# Replacements in the CDR3 of a nanobody designed against a DUF4911 protein

The starting design was a 122-residue nanobody (VHH) modelled against a DUF4911 domain-containing protein from Cyanophyceae.

Target sequence: MAFWIKLTFDRALYIIDLDRIAAFYQTSTGRVAFSLSDESITIVVNQQKDPDTYRMILNYIEQTTGHRLEE

Starting nanobody: QVQLVESGGGSVQAGGSLRLSCAASGSTDNIDVMGWYRQAPGKQRELVAAISIGGRTDYADFVKGRFTISRDNAKNTVYLQMNSLKPEDTAVYYCKATLLFEYTVEIFIAYWGQGTQVTVSS

Computed backbone of the complex, before any changes:
């Protein structure tokens, strides 16, 4: 099954297919980032501000790759 | 939407100087960082210099004090003063602006200029 997350920003709902993300970047403990549209748009998810989305991304990475990023 | 227009490129002899300018227009209120990148034929694009709205600068190691980045926030324009130019500096120089929007997540949006050619002959 595809893995989708929902993000609301700039008064719009974005539904993002995690299976289509080319790379996830852990920029620091508690911060993970990914890019859309040829790296024109980068989204940074901060554990402190959005712990649920942060955990969903980390769980997705572990489930699909076996790699567990630090929280 | 942001548009970036570079100017000031051209040909100079080694040891010479050029000043590049990049003016941003459009929806410029959220510009966080502006900077310069360059790409020589057969090489990957690389950072030259960047400057934040607060004035904090970052330079690539190869610059070694020869280039100075500055910005005029009122004009949304960034400048690159290039001194002591070497043939190795020959490349297309691209202006980049990064906008930051802060919601529950942080959104970074990058815009690029078309590039300006800098050619340094020995």
């Amino acid at each position: 099954m595809a893995f989708w997350i929902k993000l609301t920003f700039d008064r719009a709902l974005y539904i993002i297919d995690l299976d289509r993300i080319a790379a996830f970047y852990q920029t620091s403990t508690g911060r993970v980032a990914f890019s859309l549209s040829d790296e024109s748009i980068t989204i940074v998810v901060n554990q402190q501000k959005d712990p649920d989305t942060y955990r969903m991304i980390l769980n997705y990475i572990e489930q699909t790759t076996g790699h567990r990023l630090e929280e | 939407q942001v548009q970036l227009v570079e100017s000031g490129g051209g040909s100079v002899q080694a040891g010479g100087s050029l000043r590049l300018s990049c003016a941003a227009s459009g929806s410029t209120d959220n510009i966080d960082v502006m900077g310069w990148y360059r790409q020589a034929p057969g090489k990957q694009r690389e950072l030259v210099a960047a400057i934040s709205i607060g004035g904090r600068t970052d330079y690539a190691d190869f610059v070694k004090g020869r280039f100075t980045i500055s910005r005029d926030n009122a004009k949304n324009t960034v400048y690159l003063q290039m001194n002591s130019l070497k043939p190795e500096d020959t490349a297309v120089y691209y202006c980049k602006a990064t906008l930051l929007f802060e919601y529950t997540v942080e959104i970074f949006i990058a815009y690029w200029g078309q590039g300006t050619q800098v050619t340094v002959s020995s």

The nanobody's CDR3 loop lay alongside a target strand, with the backbones of binder E106, F108 and A110 hydrogen-bonded to those of target V44, T42 and S40, respectively. Among the binder's side chains, V105 rested on target I43 and V45, I107 on F9 and I43, and F108 on V44, while E106 formed a salt bridge with target R31. Binder Y103 lay against target F9 and D10 and hydrogen-bonded to the D10 backbone.

All structures and binding outcomes here were predicted from models of the interface, and none was measured. Residues are numbered sequentially along each chain, not by an antibody scheme. Each variant was built on and compared with the parent, the best design up to that point.

## T104I and V105I

With T104I and V105I, predicted binding deteriorated relative to the parent. Binder T104 had only grazed target K49 and D50, while V105 had sat against I43 and V45. The variant could not be placed reliably on the target, so neither isoleucine's role could be read.

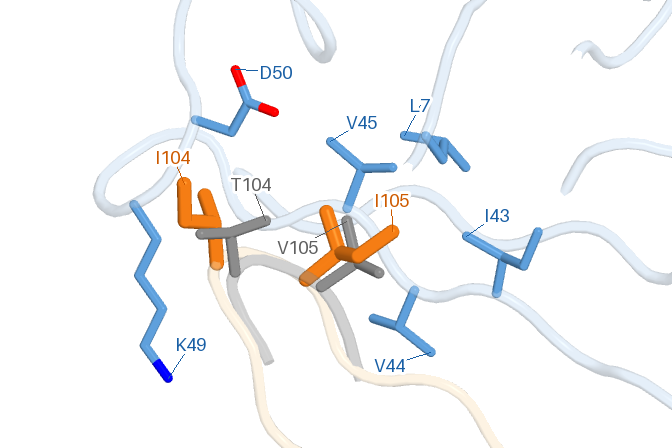
Binder replacements T104I and V105I near target I43, V45, K49 and D50, with old side chains gray, new ones orange and target residues blue. Only one of the repeated predictions is pictured each time, with dashes for its possible hydrogen bonds; the description keeps to bonds found in a majority of the models.

## V105Y and F108Y

Introduced together, V105Y and F108Y were a predicted improvement for binding, and this variant became the parent. Where valine had touched target I43 and V45, Y105 reached L7, V45 and D50 and hydrogen-bonded to D50. Y108 kept the phenylalanine's contacts with target T42 and V44. Binder E106 also settled against V44, while Y103 lost its bond to the D10 backbone. The new contacts pointed to Y105, although the pairing prevented a firm attribution.

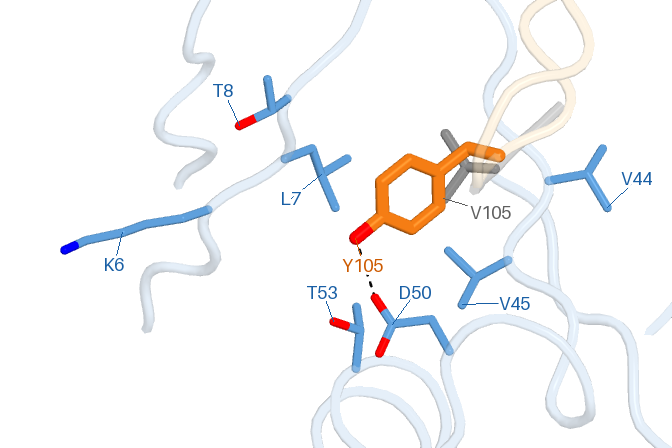
Binder V105Y with target L7, V45 and D50.

## I109S and A110T

In the variant carrying I109S and A110T, predicted recognition of the target was poorer than in the parent. Serine gave up most of the isoleucine's contact with target I41, while T110 kept the backbone bond to S40 and leaned against that residue. Binder Q1 gained a hydrogen bond to target D10, and F101 met F9 and D10. Lost packing at I41 was a plausible cost, but threonine could also have contributed.

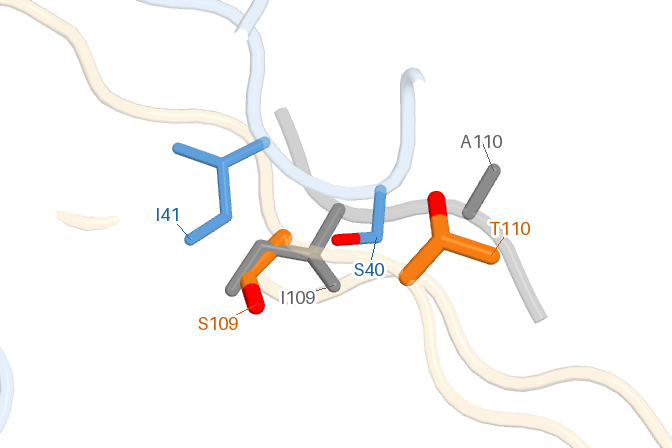
Binder I109S and A110T beside target S40 and I41.

## Y105S and Y108R

The outcome of Y105S with Y108R was a predicted loss of binding. Serine only skimmed the surface that Y105 had covered and made no bond to target D50. R108 kept the backbone bond to target T42 but lost the V44 contact and brought a positive charge close to target R31. Either reduced packing or charge repulsion could have been responsible.

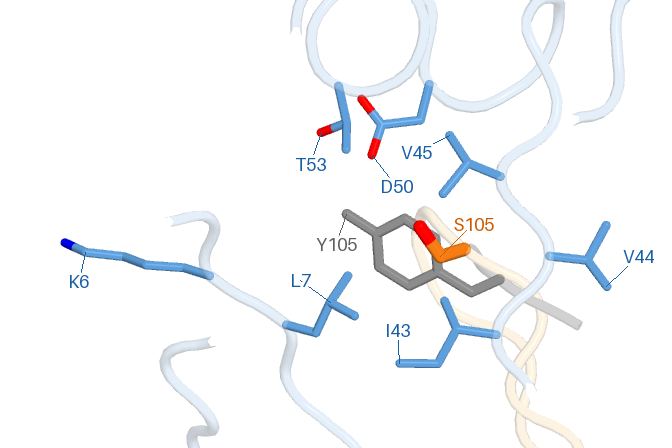
Binder Y105S with target L7, I43, V45 and D50.

## E106W

In terms of binding, E106W was predicted to make the nanobody inferior to the parent. The glutamate had paired with target R31 and lain against V44, and the tryptophan variant yielded no trustworthy arrangement of the complex. A bulky, uncharged ring cannot form that salt bridge, which may explain the result.

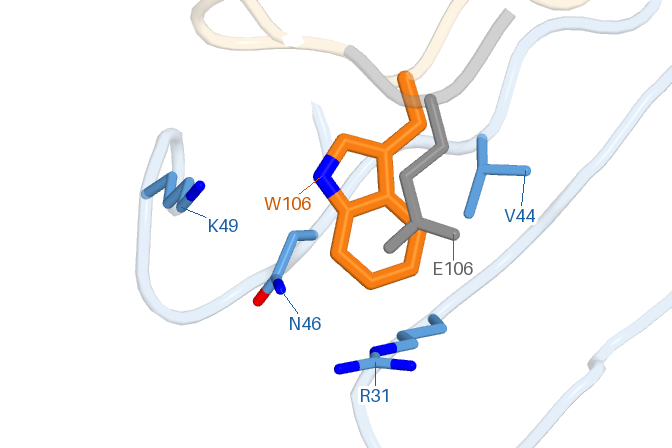
Binder E106W near target R31 and V44.

## Y103F

With Y103F, predicted binding remained about the same, and the parent was retained. In this parent, Y103 made only glancing contact with target D10 and K49, whereas phenylalanine rested against F9. The hydroxyl appeared to contribute little in this setting.

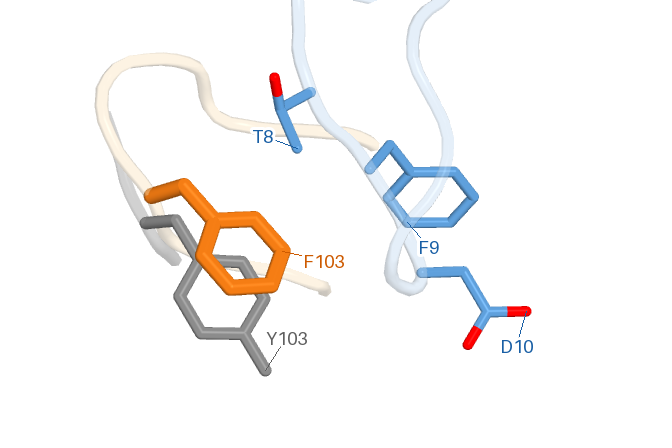
Binder Y103F beside target F9 and D10.

## T104G

Introduced into the parent, T104G was a predicted setback for binding. Threonine had lain against target K49, which glycine scarcely reached. Neighbouring binder Y105 lost both its packing and its hydrogen bond with target D50, bonding instead to the T8 backbone. The added flexibility of glycine may have let the tyrosine shift.

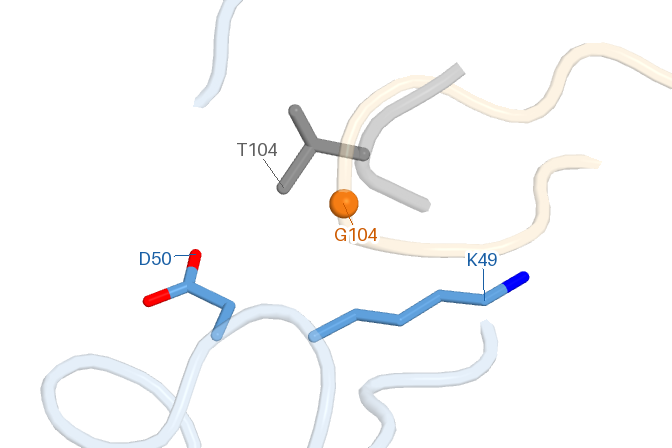
Binder T104G near target K49 and D50.

## T104Y

In the T104Y variant, recognition of the target was predicted to be poorer than in the parent. The tyrosine lay against target D50 in place of the threonine's contact with K49. Together with the glycine result, this suggested that a compact side chain meeting K49 suited the position better than either a large ring or no side chain.

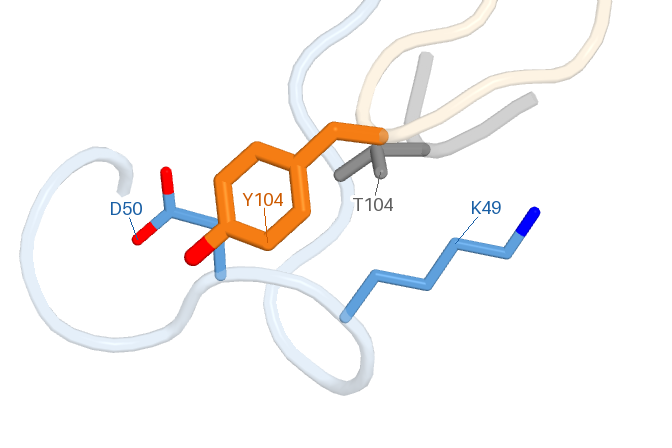
Binder T104Y near target K49 and D50.

## Y105F

The outcome of Y105F was a computed loss of binding. Phenylalanine contacted target L7, I43 and V45 but no longer engaged D50. Elsewhere, binder E106 and I107 lost packing with target V44 and I43, while Y103 regained its bond to the D10 backbone and I109 met F9. Because only a hydroxyl was removed, the result suggested that the bond to D50 mattered in addition to the ring.

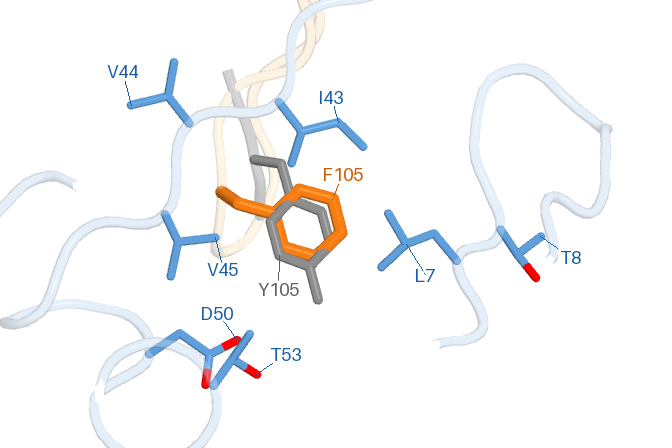
Binder Y105F with target L7, I43, V45 and D50.

## A110F

For binding the target, A110F was expected to leave the nanobody inferior to the parent. Alanine had made a backbone bond to target S40, and with phenylalanine the model did not settle on a dependable binding mode. The ring may have been too large for this end of the paired strands.

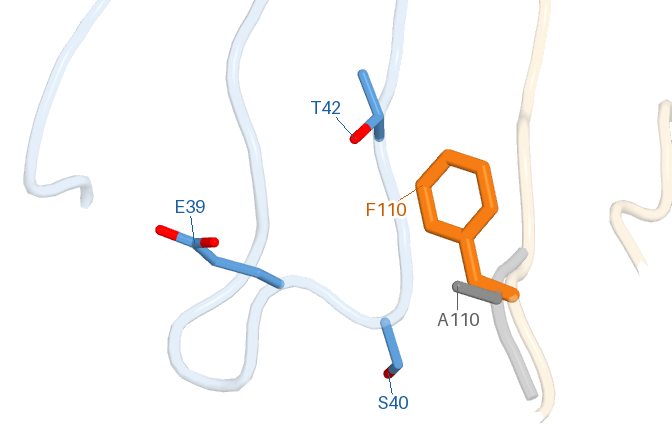
Binder A110F near target E39, S40 and T42.

## I107L and Y108T

With I107L and Y108T, modelled binding deteriorated. In the parent, I107 lay against target F9 and I43, and Y108 covered V44 while bonding to the T42 backbone. The variant's position on the target was uncertain. Altered branching at 107 or loss of the ring at 108 could each have disturbed the fit.

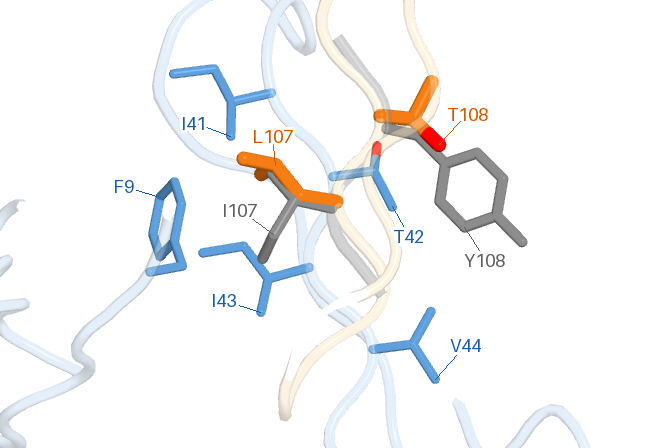
Binder I107L and Y108T with target F9, T42, I43 and V44.

## Y103R and I107K

Introduced together, Y103R and I107K were roughly neutral for predicted binding and were not carried forward. Unlike the loosely engaged tyrosine, R103 lay against target F9, formed a salt bridge with D10 and made a backbone hydrogen bond with K49. K107 kept the isoleucine's contacts with target F9 and I43, presumably through its aliphatic stem, added I41 and hydrogen-bonded to Y14. Binder F101 gained contact with F9, and I109 lost I41. The new polar contacts may have been offset by the cost of partly burying charges.

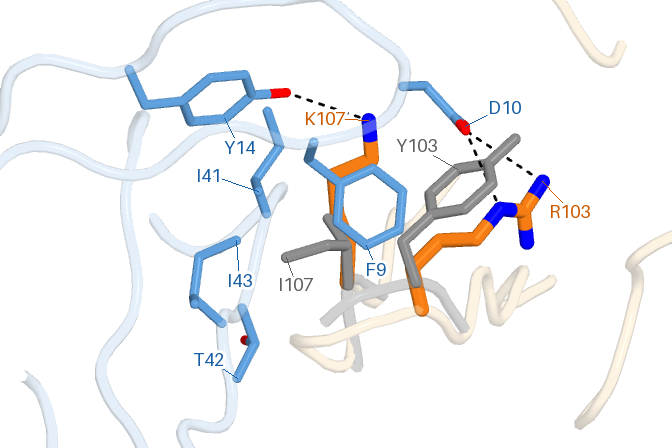
Binder Y103R and I107K with target F9, D10, Y14 and I43.

## A110S

In the A110S variant, predicted recognition of the target was far better than in the parent, and serine was carried forward. Both alanine and serine made the same backbone bond to target S40, so these contacts did not explain the size of the gain. A small polar side chain may simply have suited the surroundings of this target loop.

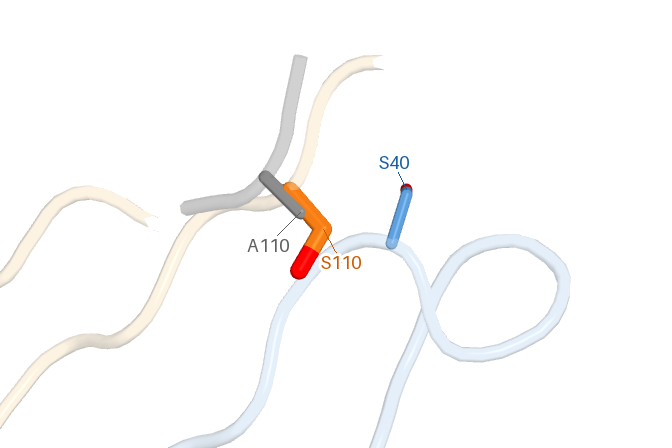
Binder A110S beside target S40.

## I107F

The outcome of I107F was a predicted loss of binding. Phenylalanine retained the contacts with target F9 and I43 and added I41. Binder F101 gained contact with F9, while Y103 left target D10 and made a backbone bond with K49. The broader contact brought no benefit, possibly because the rigid ring fitted this hydrophobic patch less well than isoleucine.

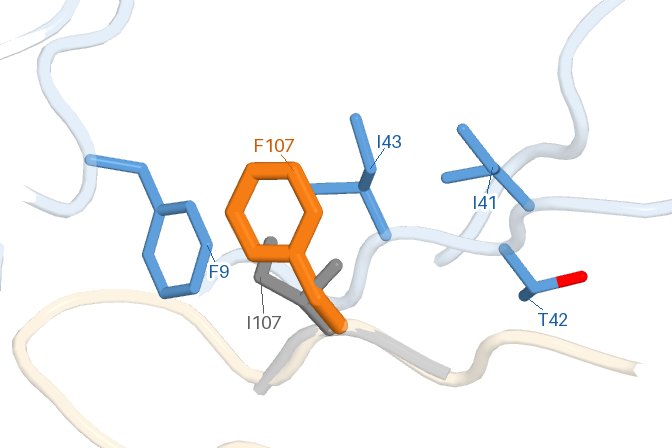
Binder I107F with target F9, I41 and I43.

## I109R

In terms of binding, I109R was predicted to make the nanobody superior to the parent, and the variant took its place. Arginine lay against target I41 as isoleucine had, with no new salt bridge or hydrogen bond to account for the gain. Its long stem may have preserved the packing that serine lacked while leaving the charged tip in solvent.

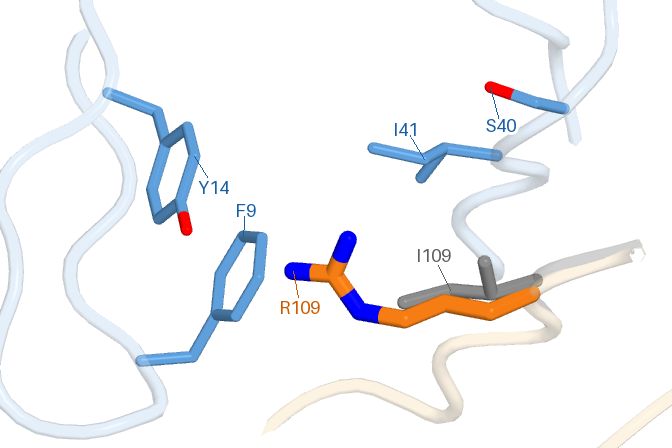
Binder I109R with target F9, Y14, S40 and I41.

## Y105A

With Y105A, predicted binding deteriorated relative to the parent. Y105 had by now spanned target L7, F9, I43, V45 and D50 and hydrogen-bonded to D50, whereas alanine only brushed I43 and V44. Binder T104 gained contact with D50, and Y103 shifted its hydrogen bond to the backbone of target D10. These adjustments apparently could not make up for the missing ring and hydroxyl.

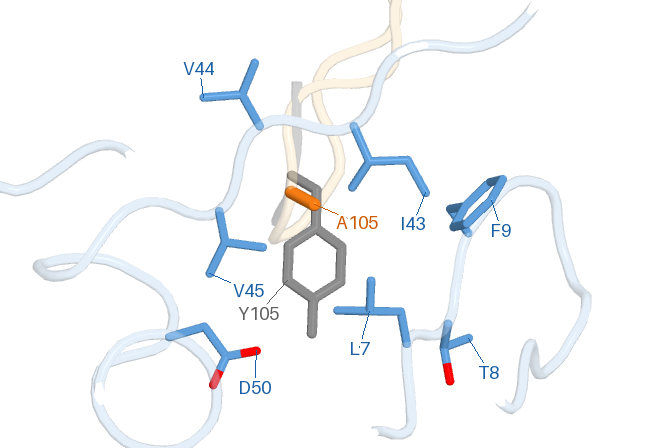
Binder Y105A with target L7, F9, I43, V45 and D50.

## E106G

Introduced into the parent, E106G was a large predicted setback for binding. Glycine kept the backbone bond to target V44 but lost the side-chain contact with it and the salt bridge to R31. As with tryptophan, the result suggested that the acidic side chain was important, although glycine may also have loosened the strand.

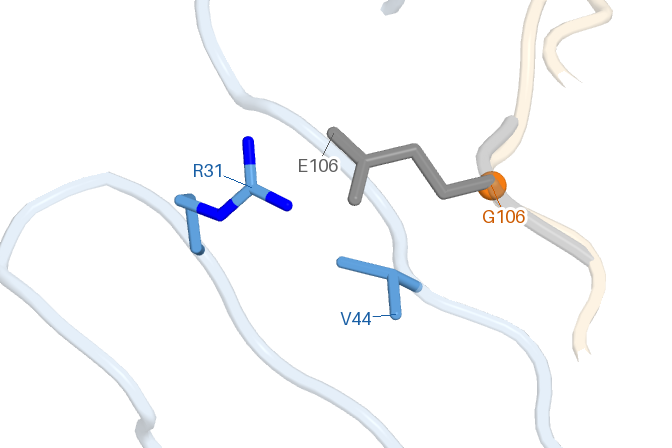
Binder E106G near target R31 and V44.

## Y103F and S110G

In the variant carrying Y103F and S110G, computed recognition of the target was poorer than in the parent. F103 stayed against target F9 and D10 but lost the hydrogen bond to D10 that tyrosine made in this parent. G110 kept the backbone bond to target S40. The earlier neutral result for Y103F made glycine a suspect, but that parent had lacked the D10 bond, so either replacement could have contributed.

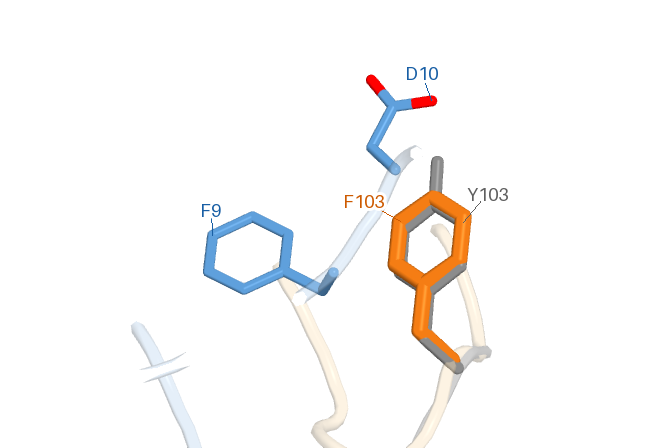
Binder Y103F beside target F9 and D10.

## I107Q

The outcome of I107Q was a large predicted loss of binding. Isoleucine had rested on target F9 and I43, and no reliable complex emerged with glutamine. A polar amide was probably a poor match for this hydrophobic patch. Lysine, tolerated alongside Y103R, had a longer nonpolar stem and could reach target Y14.

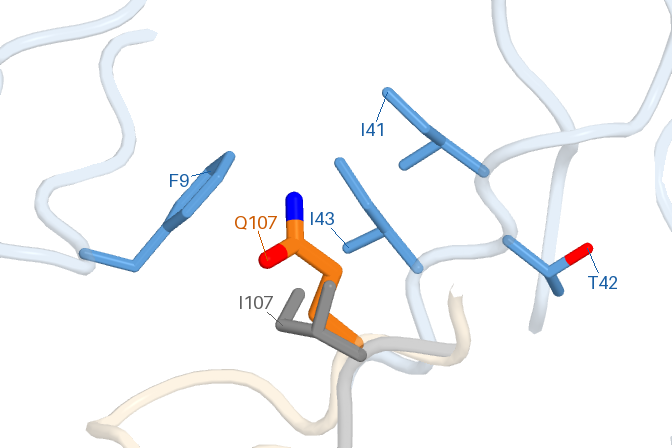
Binder I107Q near target F9, I41 and I43.

## The final design and what the target favors

The best design overall carried V105Y, F108Y, I109R and A110S. Its interface was modelled with confidence, and its predicted binding was far better than that of the starting nanobody.

Final sequence: QVQLVESGGGSVQAGGSLRLSCAASGSTDNIDVMGWYRQAPGKQRELVAAISIGGRTDYADFVKGRFTISRDNAKNTVYLQMNSLKPEDTAVYYCKATLLFEYTYEIYRSYWGQGTQVTVSS

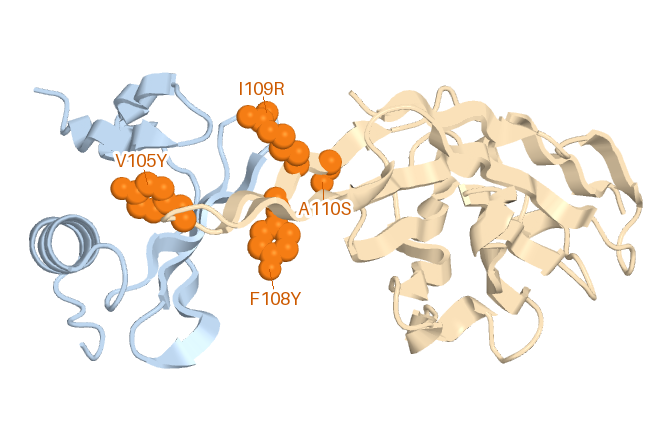
The final complex, with the target pale blue, the binder pale orange and side chains that differ from the start shown as orange spheres.

The predictions favored a CDR3 whose backbone paired with target S40, T42 and V44, with binder positions 105 to 107 central to the interface. Position 105 did best as tyrosine, covering target L7, F9, I43 and V45 while bonding to D50. Position 106 called for glutamate opposite target R31, and position 107 for isoleucine against F9 and I43.

Around this core, the models favored threonine at 104 against target K49, a side chain at 109 long enough to cover I41, best of all arginine, and serine at 110. An aromatic ring at 108 over target V44 was present in every parent, though it was never tested alone. Position 103, near target F9 and D10, appeared more tolerant.

The predictions argued against removing the ring or hydroxyl at 105, losing the acid at 106, placing glutamine at 107, and introducing rings at 104, 107 or 110. Every variant with a new glycine fared worse, and a positive charge at 108 beside target R31 was suspect. Additional contacts alone did not ensure better predicted binding.